# Designing a minibinder against a DUF2188 protein

The target is a DUF2188 domain-containing protein from Alphaproteobacteria. Its binding site combines a helical face, bearing acidic, hydrophobic and basic side chains, with neighboring strands and loops.

Target sequence: MDGSPTKSRYYVVYDDGAWMIQCDGENSEPYMYRNDAFRDAVALAHLDGRNGRLADVIVQSEDDLFRPGWDSTRDSYPPPLVPEH

Starting binder, 93 residues: SEAALPLRLFEIAQKMSKRAKKARAKGGAEYINIEPALEEIRKVLGLSPEQYESLRKQLYDLAKEYVSGKITHAQLAVRSVDKIQDMAALVAQ

Co-folded model of the target and the binder:
């Protein structure tokens, strides 16, 4: 068993014209919408939590700040959806 | 809680998802090889030949959907674990 980090962290970021999930320096396929990337990032983090590994999702907001979006130790799955406009 | 899923099964599912990612990078479904993961699952769960073939079809179908772009890698990873867990529950009956 390797020396895994204490928490897997998934970043939802806007990069090169698309939303991406970044984890451990690897990028996902591109997403058109942040919410789709976020749902998939949470799904991956939740899967890690099911495997007994701490995981969270950090999301880039419109002001370019990174904010906590989901955490395997305290948030429900699936996450509550933001009402659509 | 689904947090009780055996670690061995998660490790096997991760290997399978990685192999599907490699198959997509090689340009198609004909490069999909999940047989080593399937054999490990068969051993862990004690699958009958019928159960093995059923799971094999389901996991290959998911991998083909991923390679063809119908589902994302995250969807493949989660749904593969769900299929394996469903089979584990069936075997436990």
């Amino acid at each position: 068993m390797d020396g895994s980090p204490t928490k897997s962290r998934y970043y939802v970021v806007y990069d090169d014209g698309a939303w991406m999930i970044q984890c451990d320096g690897e990028n996902s396929e591109p997403y058109m919408y942040r919410n789709d990337a976020f749902r998939d990032a949470v799904a991956l983090a939740h899967l890690d939590g099911r495997n007994g590994r701490l995981a969270d999702v950090i999301v880039q907001s419109e002001d370019d700040l990174f904010r906590p979006g989901w955490d395997s130790t305290r948030d429900s799955y699936p996450p509550p959806l933001v009402p659509e406009h | 809680s689904e947090a009780a899923l055996p670690l061995r099964l998660f490790e096997i599912a991760q290997k399978m998802s990685k192999r599907a990612k490699k198959a997509r990078a090689k340009g198609g479904a004909e490069y999909i090889n999940i047989e080593p993961a399937l054999e490990e699952i068969r051993k862990v769960l004690g699958l009958s030949p019928e159960q093995y073939e059923s799971l094999r079809k389901q996991l290959y179908d998911l991998a083909k959907e991923y390679v063809s772009g119908k589902i994302t890698h995250a969807q493949l990873a989660v749904r593969s674990v769900d299929k394996i867990q469903d089979m584990a529950a069936l075997v436990a009956q």

All structures and binding effects here are computational predictions, not experimental measurements.

The binder meets the target mainly through helices 1 and 4. Each trial edits the working design, the best so far, and is compared with it.

## E11R, H73R and Q75H

What do two arginines and a histidine do across helices 1 and 4?

The variant is predicted to bind far worse and is dropped. Originally, binder H73 makes a backbone hydrogen bond with target E29, binder Q75 grazes target D40, and binder E11 has no stable partner. The variant cannot be placed reliably, so the cause stays unclear.

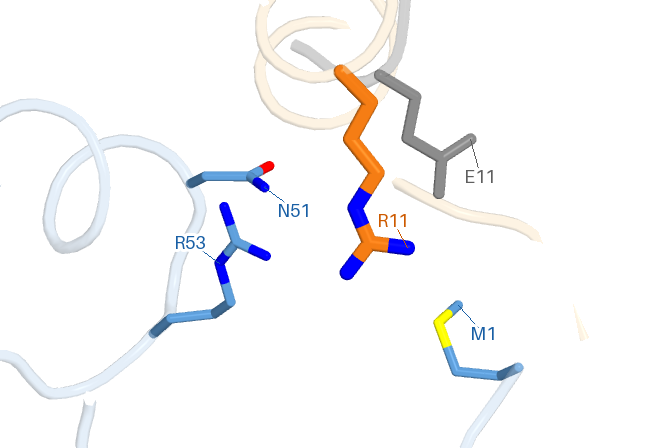
E11R overlaid on the earlier pose near target M1, N51 and R53, with the old side chain gray, the new one orange and target residues blue. Only one of the repeated predictions is pictured each time, with dashes for its possible hydrogen bonds; only those that persist from model to model count as bonds in the text.

## Q14I

How does a hydrophobic residue fare at this helix 1 position?

Predicted affinity is essentially unchanged, and Q14 stays. The glutamine only brushes target D48, N51 and R53, while isoleucine packs against target L47 and N51. Binder T72 also gains contact with target Y31, but added contacts need not bring an advantage.

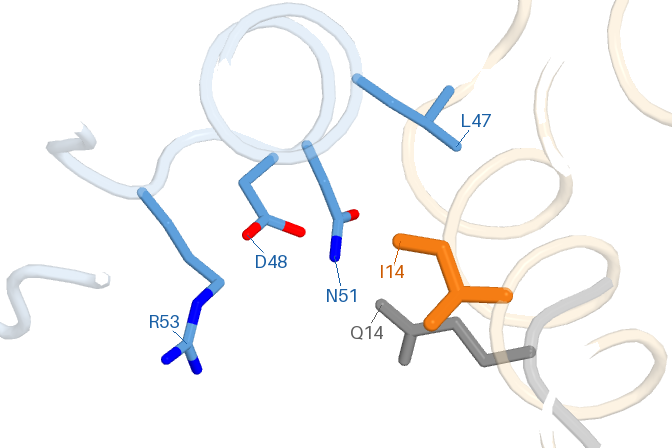
Q14I with target L47, D48, N51 and R53.

## P6R, A25K and Q85N

What follows from two basic residues in helix 1 and a shorter amide in helix 4?

The calculation favors the trio, which becomes the working design. Binder E11 gains a salt bridge to target R53, and binder F10 shifts its packing from target R50 to R53. These changes may outweigh two apparent costs: binder R6 lies near the like-charged target R50, and binder position 85 loses its hydrogen bond to that residue. Position 25 makes no lasting contact either way, and no single edit can be credited.

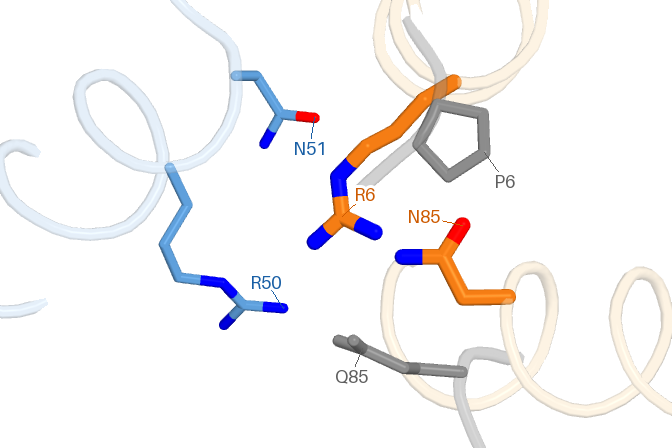
P6R and Q85N with target R50 and N51.

## V78Y

How does tyrosine compare with valine on helix 4?

It is expected to reduce affinity, so V78 remains. Both pack against target A43 and L47, and tyrosine adds hydrogen bonds to target H46 and R50. The contacts do not explain the loss, though the ring may be awkwardly large here.

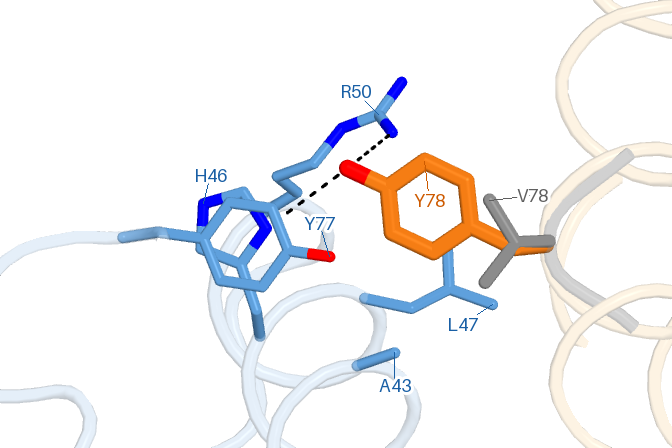
V78Y with target A43, H46, L47, R50 and Y77.

## H73W

What does a larger ring do at the start of helix 4?

Predicted affinity increases, and W73 joins the working design. The backbone hydrogen bond to target E29 survives, while tryptophan adds packing against target I21, S28 and L44. Its broad ring probably covers hydrophobic surface that histidine leaves exposed. Binder R6 also gains hydrogen bonds to target N51 and the backbone of R50.

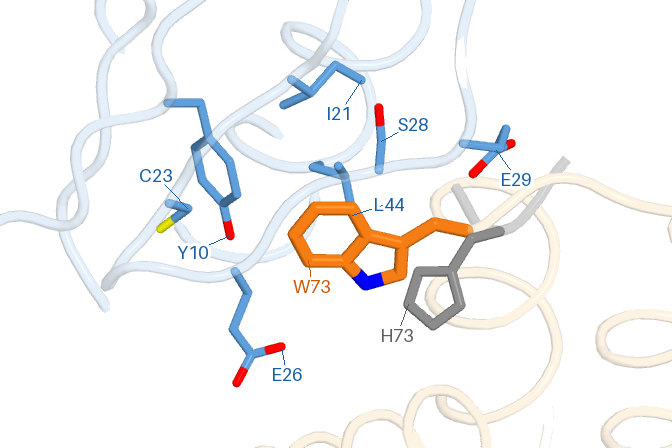
H73W with target residues including I21, S28, E29 and L44.

## M16A

What happens when a helix 1 methionine is trimmed to alanine?

By the model, the variant is less likely to bind, and M16 is retained. Neither residue holds a target contact, yet binder R6 loses its bond to the target R50 backbone and binder W73 leaves target I21. Methionine may support the fold that positions them.

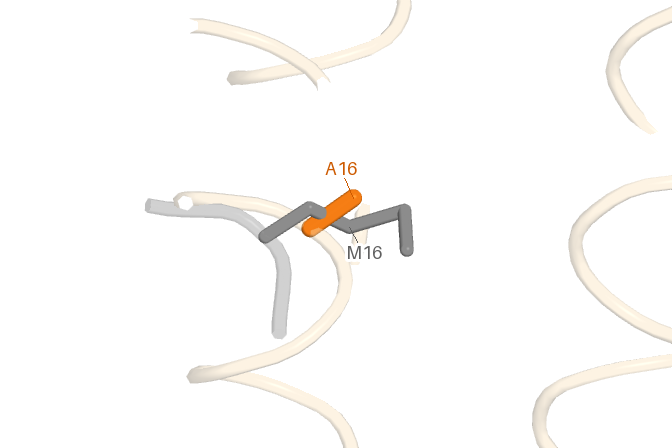
M16A, with no target residue close enough to be drawn.

## R6M, F10S and T72S

How do two helix 1 edits combine with a smaller loop residue?

Predicted affinity decreases sharply, so none is kept. Binder M6 lacks arginine's hydrogen bonds, and S10 trades packing on target L47, D48 and N51 for a hydrogen bond to N51. Binder S72 still bonds to target D40 but no longer packs on E29. The binder also loses E11's salt bridge and some W73 packing, suggesting a widely loosened interface.

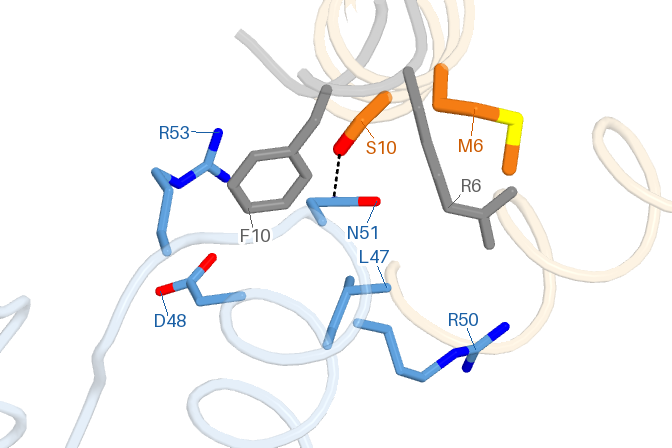
F10S and R6M with target L47, D48, R50, N51 and R53.

## R6P, K25A and W73H

What if these three positions return to their starting residues?

The calculation strongly disfavors the reversal, and it is discarded. Binder H73 keeps the backbone bond to target E29 but lacks the packing on I21, S28 and L44. Binder P6 gives up the bonds to target R50 and N51, while position 25 stays out of contact. Losing tryptophan plausibly contributes, given its earlier benefit alone.

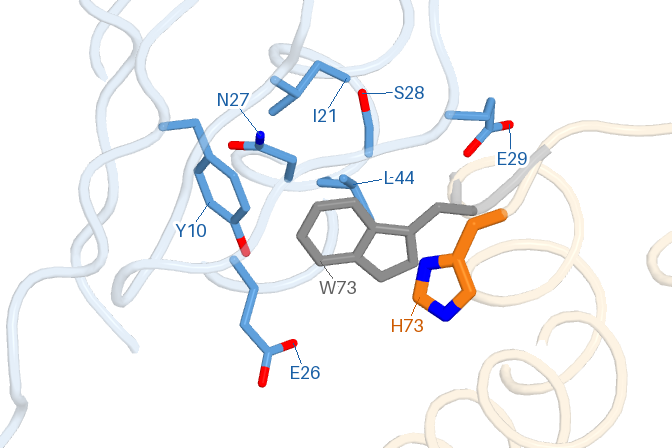
W73H with target residues including I21, S28, E29 and L44.

## D82L

What comes of exchanging an acid on helix 4 for leucine?

This edit is expected to reduce affinity greatly, so D82 stays. The aspartate forms a salt bridge with target R50, which uncharged leucine cannot do. No dependable pose emerges, suggesting that the charge pair anchors the binder.

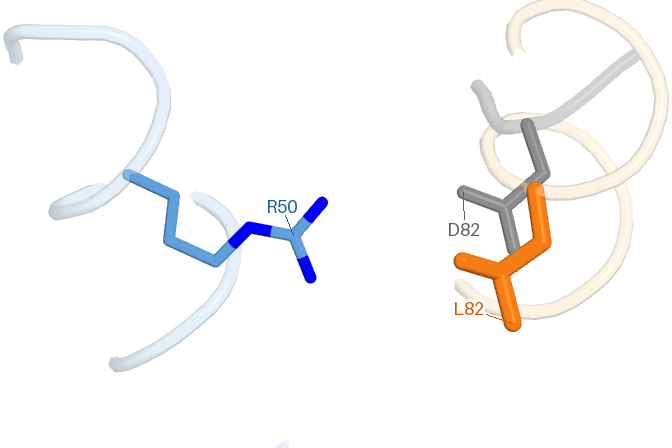
D82L with target R50.

## R6T, F10H and V81F

How do threonine and histidine in helix 1 work with phenylalanine in helix 4?

The combination is predicted to bind much worse and is set aside. Binder H10 keeps the old packing and adds a hydrogen bond to target D48, while binder F81 reaches target N51 as well as L47. However, binder T6 loses arginine's hydrogen bonds, and W73 slips off target I21. The edits' separate effects are unknown.

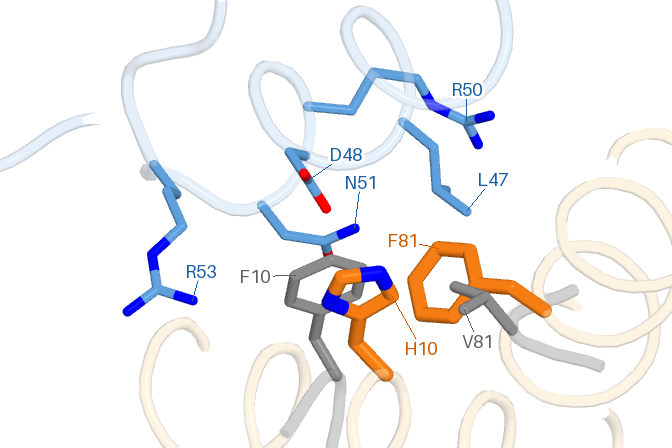
F10H and V81F with target L47, D48, R50, N51 and R53.

## A74Y, A77I and V78W

What is the effect of enlarging three helix 4 residues?

Predicted affinity falls steeply, and the smaller residues stay. Binder A74 sits against target D40 and L44, binder A77 skims target L44 and L47, and binder V78 rests on target L47. The variant has no trustworthy pose, perhaps because the added bulk holds the helices apart.

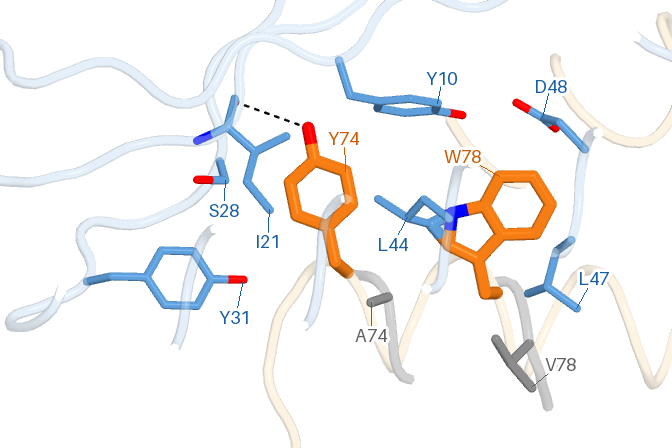
A74Y and V78W with target residues including Y31, L44 and L47.

## K21R, L62V and S68E

How does a swap of basic residues in helix 1 fare alongside two helix 3 edits?

The set is expected to enhance affinity and is carried forward. Binder R21 keeps lysine's salt bridge to target E26 but loses its bond to the target N27 backbone. Positions 62 and 68 make no lasting target contact before or after. Binder N85 gains a hydrogen bond to target N51, which may help, but the gain cannot be traced to one edit.

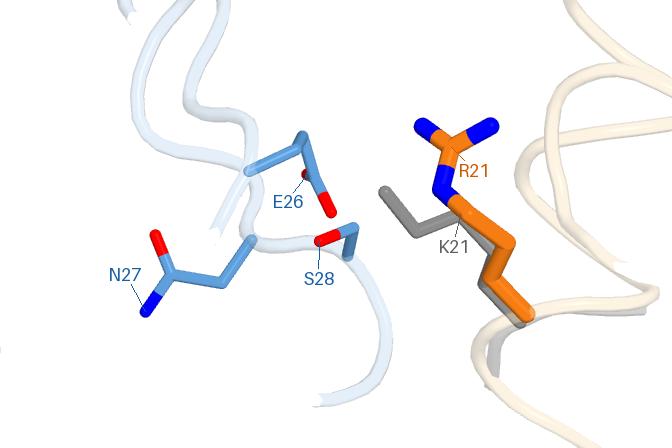
K21R with target E26, N27 and S28.

## L7S, E11K and Q14M

What do three helix 1 edits, including a charge reversal, bring?

The variant is far less likely to bind, by the model, and is not kept. Binder E11's salt bridge and Q14's hydrogen bond to target R53 vanish, as does binder K18's bridge to target E26. Position 7 touches the target only lightly in either form. A positive lysine is probably a poor neighbor for target R53, though it is not tested alone.

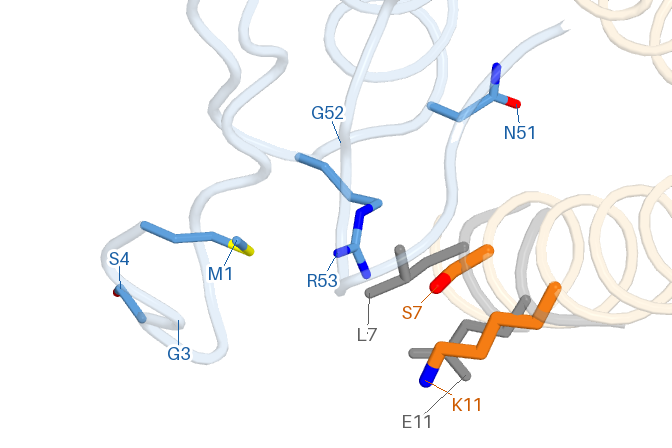
L7S and E11K with target residues including N51, G52 and R53.

## F10W, Y66W and T72S

What about tryptophans in helices 1 and 3, with serine in the loop?

The binder is predicted to bind about as well, so the working design stands. Binder W10 hydrogen-bonds to target D48 and packs on R53 in place of L47. Binder W66 still just grazes target E29, and S72 preserves the bond to target D40. The gains may be offset by the loss of binder E11's and Q14's links to target R53 and binder K18's to target E26.

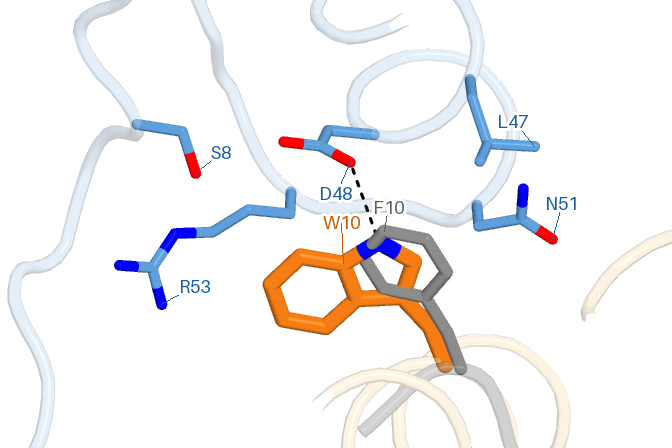
F10W with target S8, L47, D48, N51 and R53.

## A4V, Q14N and V78A

What results from a valine in helix 1 and two shortened interface residues?

The calculation heavily disfavors these edits, and they are dropped. Binder A4 has no regular partner, but Q14 bonds to target R53 and V78 packs on target L47. Shorter side chains may fall short of those partners, although the variant's pose is too uncertain to tell.

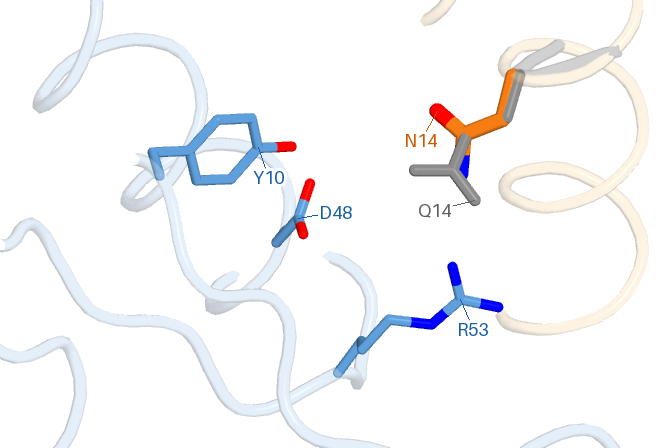
Q14N overlaid on the earlier pose near target Y10, D48 and R53.

## R6Y

How does tyrosine compare with arginine early in helix 1?

Predicted affinity decreases, so R6 remains. Arginine bonds to the target R50 backbone and both bonds to and packs against target N51, whereas tyrosine holds no contact. Relief from the nearby like charge apparently does not compensate.

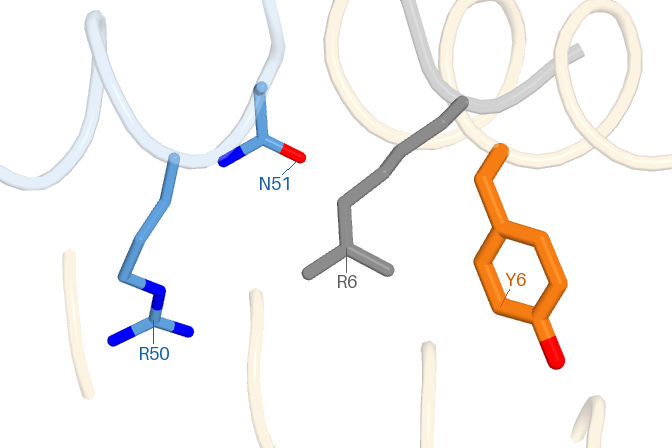
R6Y with target R50 and N51.

## E11Y, V78W and V81W

What do three aromatic residues do across helices 1 and 4?

The variant is predicted to bind far worse and is discarded. Binder Y11 cannot reproduce glutamate's salt bridge to target R53, and the tryptophans replace compact valines lying against target L47. Lost charge pairing and crowding are both plausible, but no reliable pose is available to check.

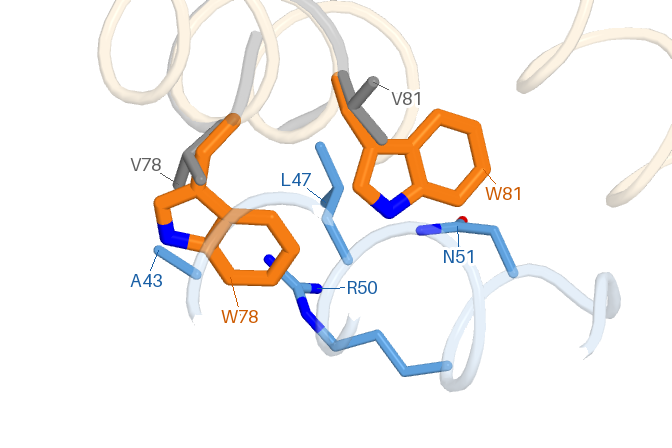
V78W and V81W overlaid on the earlier pose near target A43, L47, R50 and N51.

## R6I

How does isoleucine compare with arginine early in helix 1?

Predicted affinity holds roughly level, and R6 is kept. Isoleucine loses the hydrogen bonds and the charge repulsion but still packs against target N51. Since tyrosine loses that contact and fares worse, packing may matter more here than charge.

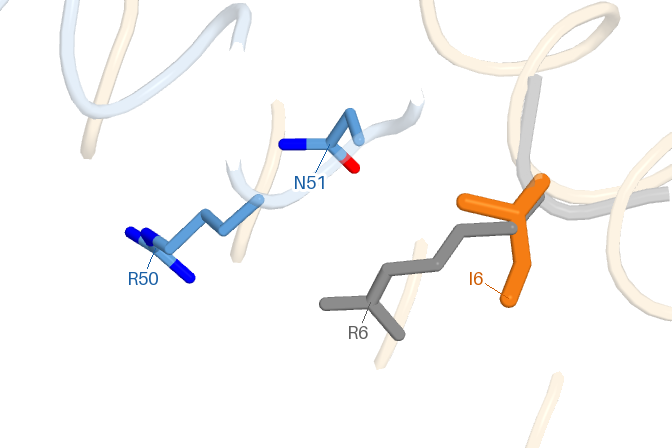
R6I with target R50 and N51.

## The resulting design

The best design comes from the K21R, L62V and S68E trial and also carries P6R, A25K, H73W and Q85N. It is predicted to bind far better than the start, with a confidently modelled interface.

Final sequence: SEAALRLRLFEIAQKMSKRARKARKKGGAEYINIEPALEEIRKVLGLSPEQYESLRKQLYDVAKEYVEGKITWAQLAVRSVDKINDMAALVAQ

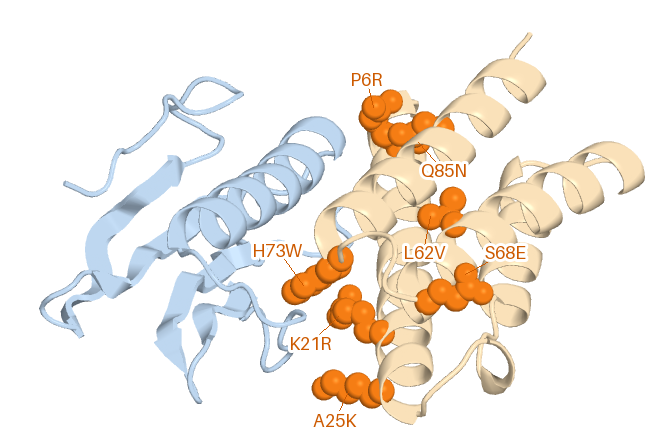
The final complex, with the target pale blue, the binder pale orange and side chains that differ from the start as orange spheres.

## What this target wants from a binder

The predictions favor tryptophan at binder position 73, covering target Y10, I21, S28 and L44, and an acid at binder position 82, paired with target R50. Single edits support both. Between them, they favor compact residues at 74, 78 and 81 against target L44 and L47, though only position 78 is tested alone.

On helix 1, they favor a residue at 6 that packs on target N51, such as arginine or isoleucine, and a ring at 10. In the modelled interface, binder E11 and Q14 engage target R53, and basic binder K18 and R21 pair with target E26. Binder T72 and N85 add hydrogen bonds to target D40 and N51.

The calculations argue against bulky aromatics at 78, tyrosine at 6, leucine at 82 and trimming M16, even though it makes no lasting target contact. Replacing E11 is also disfavored, but only ever in combination with other edits.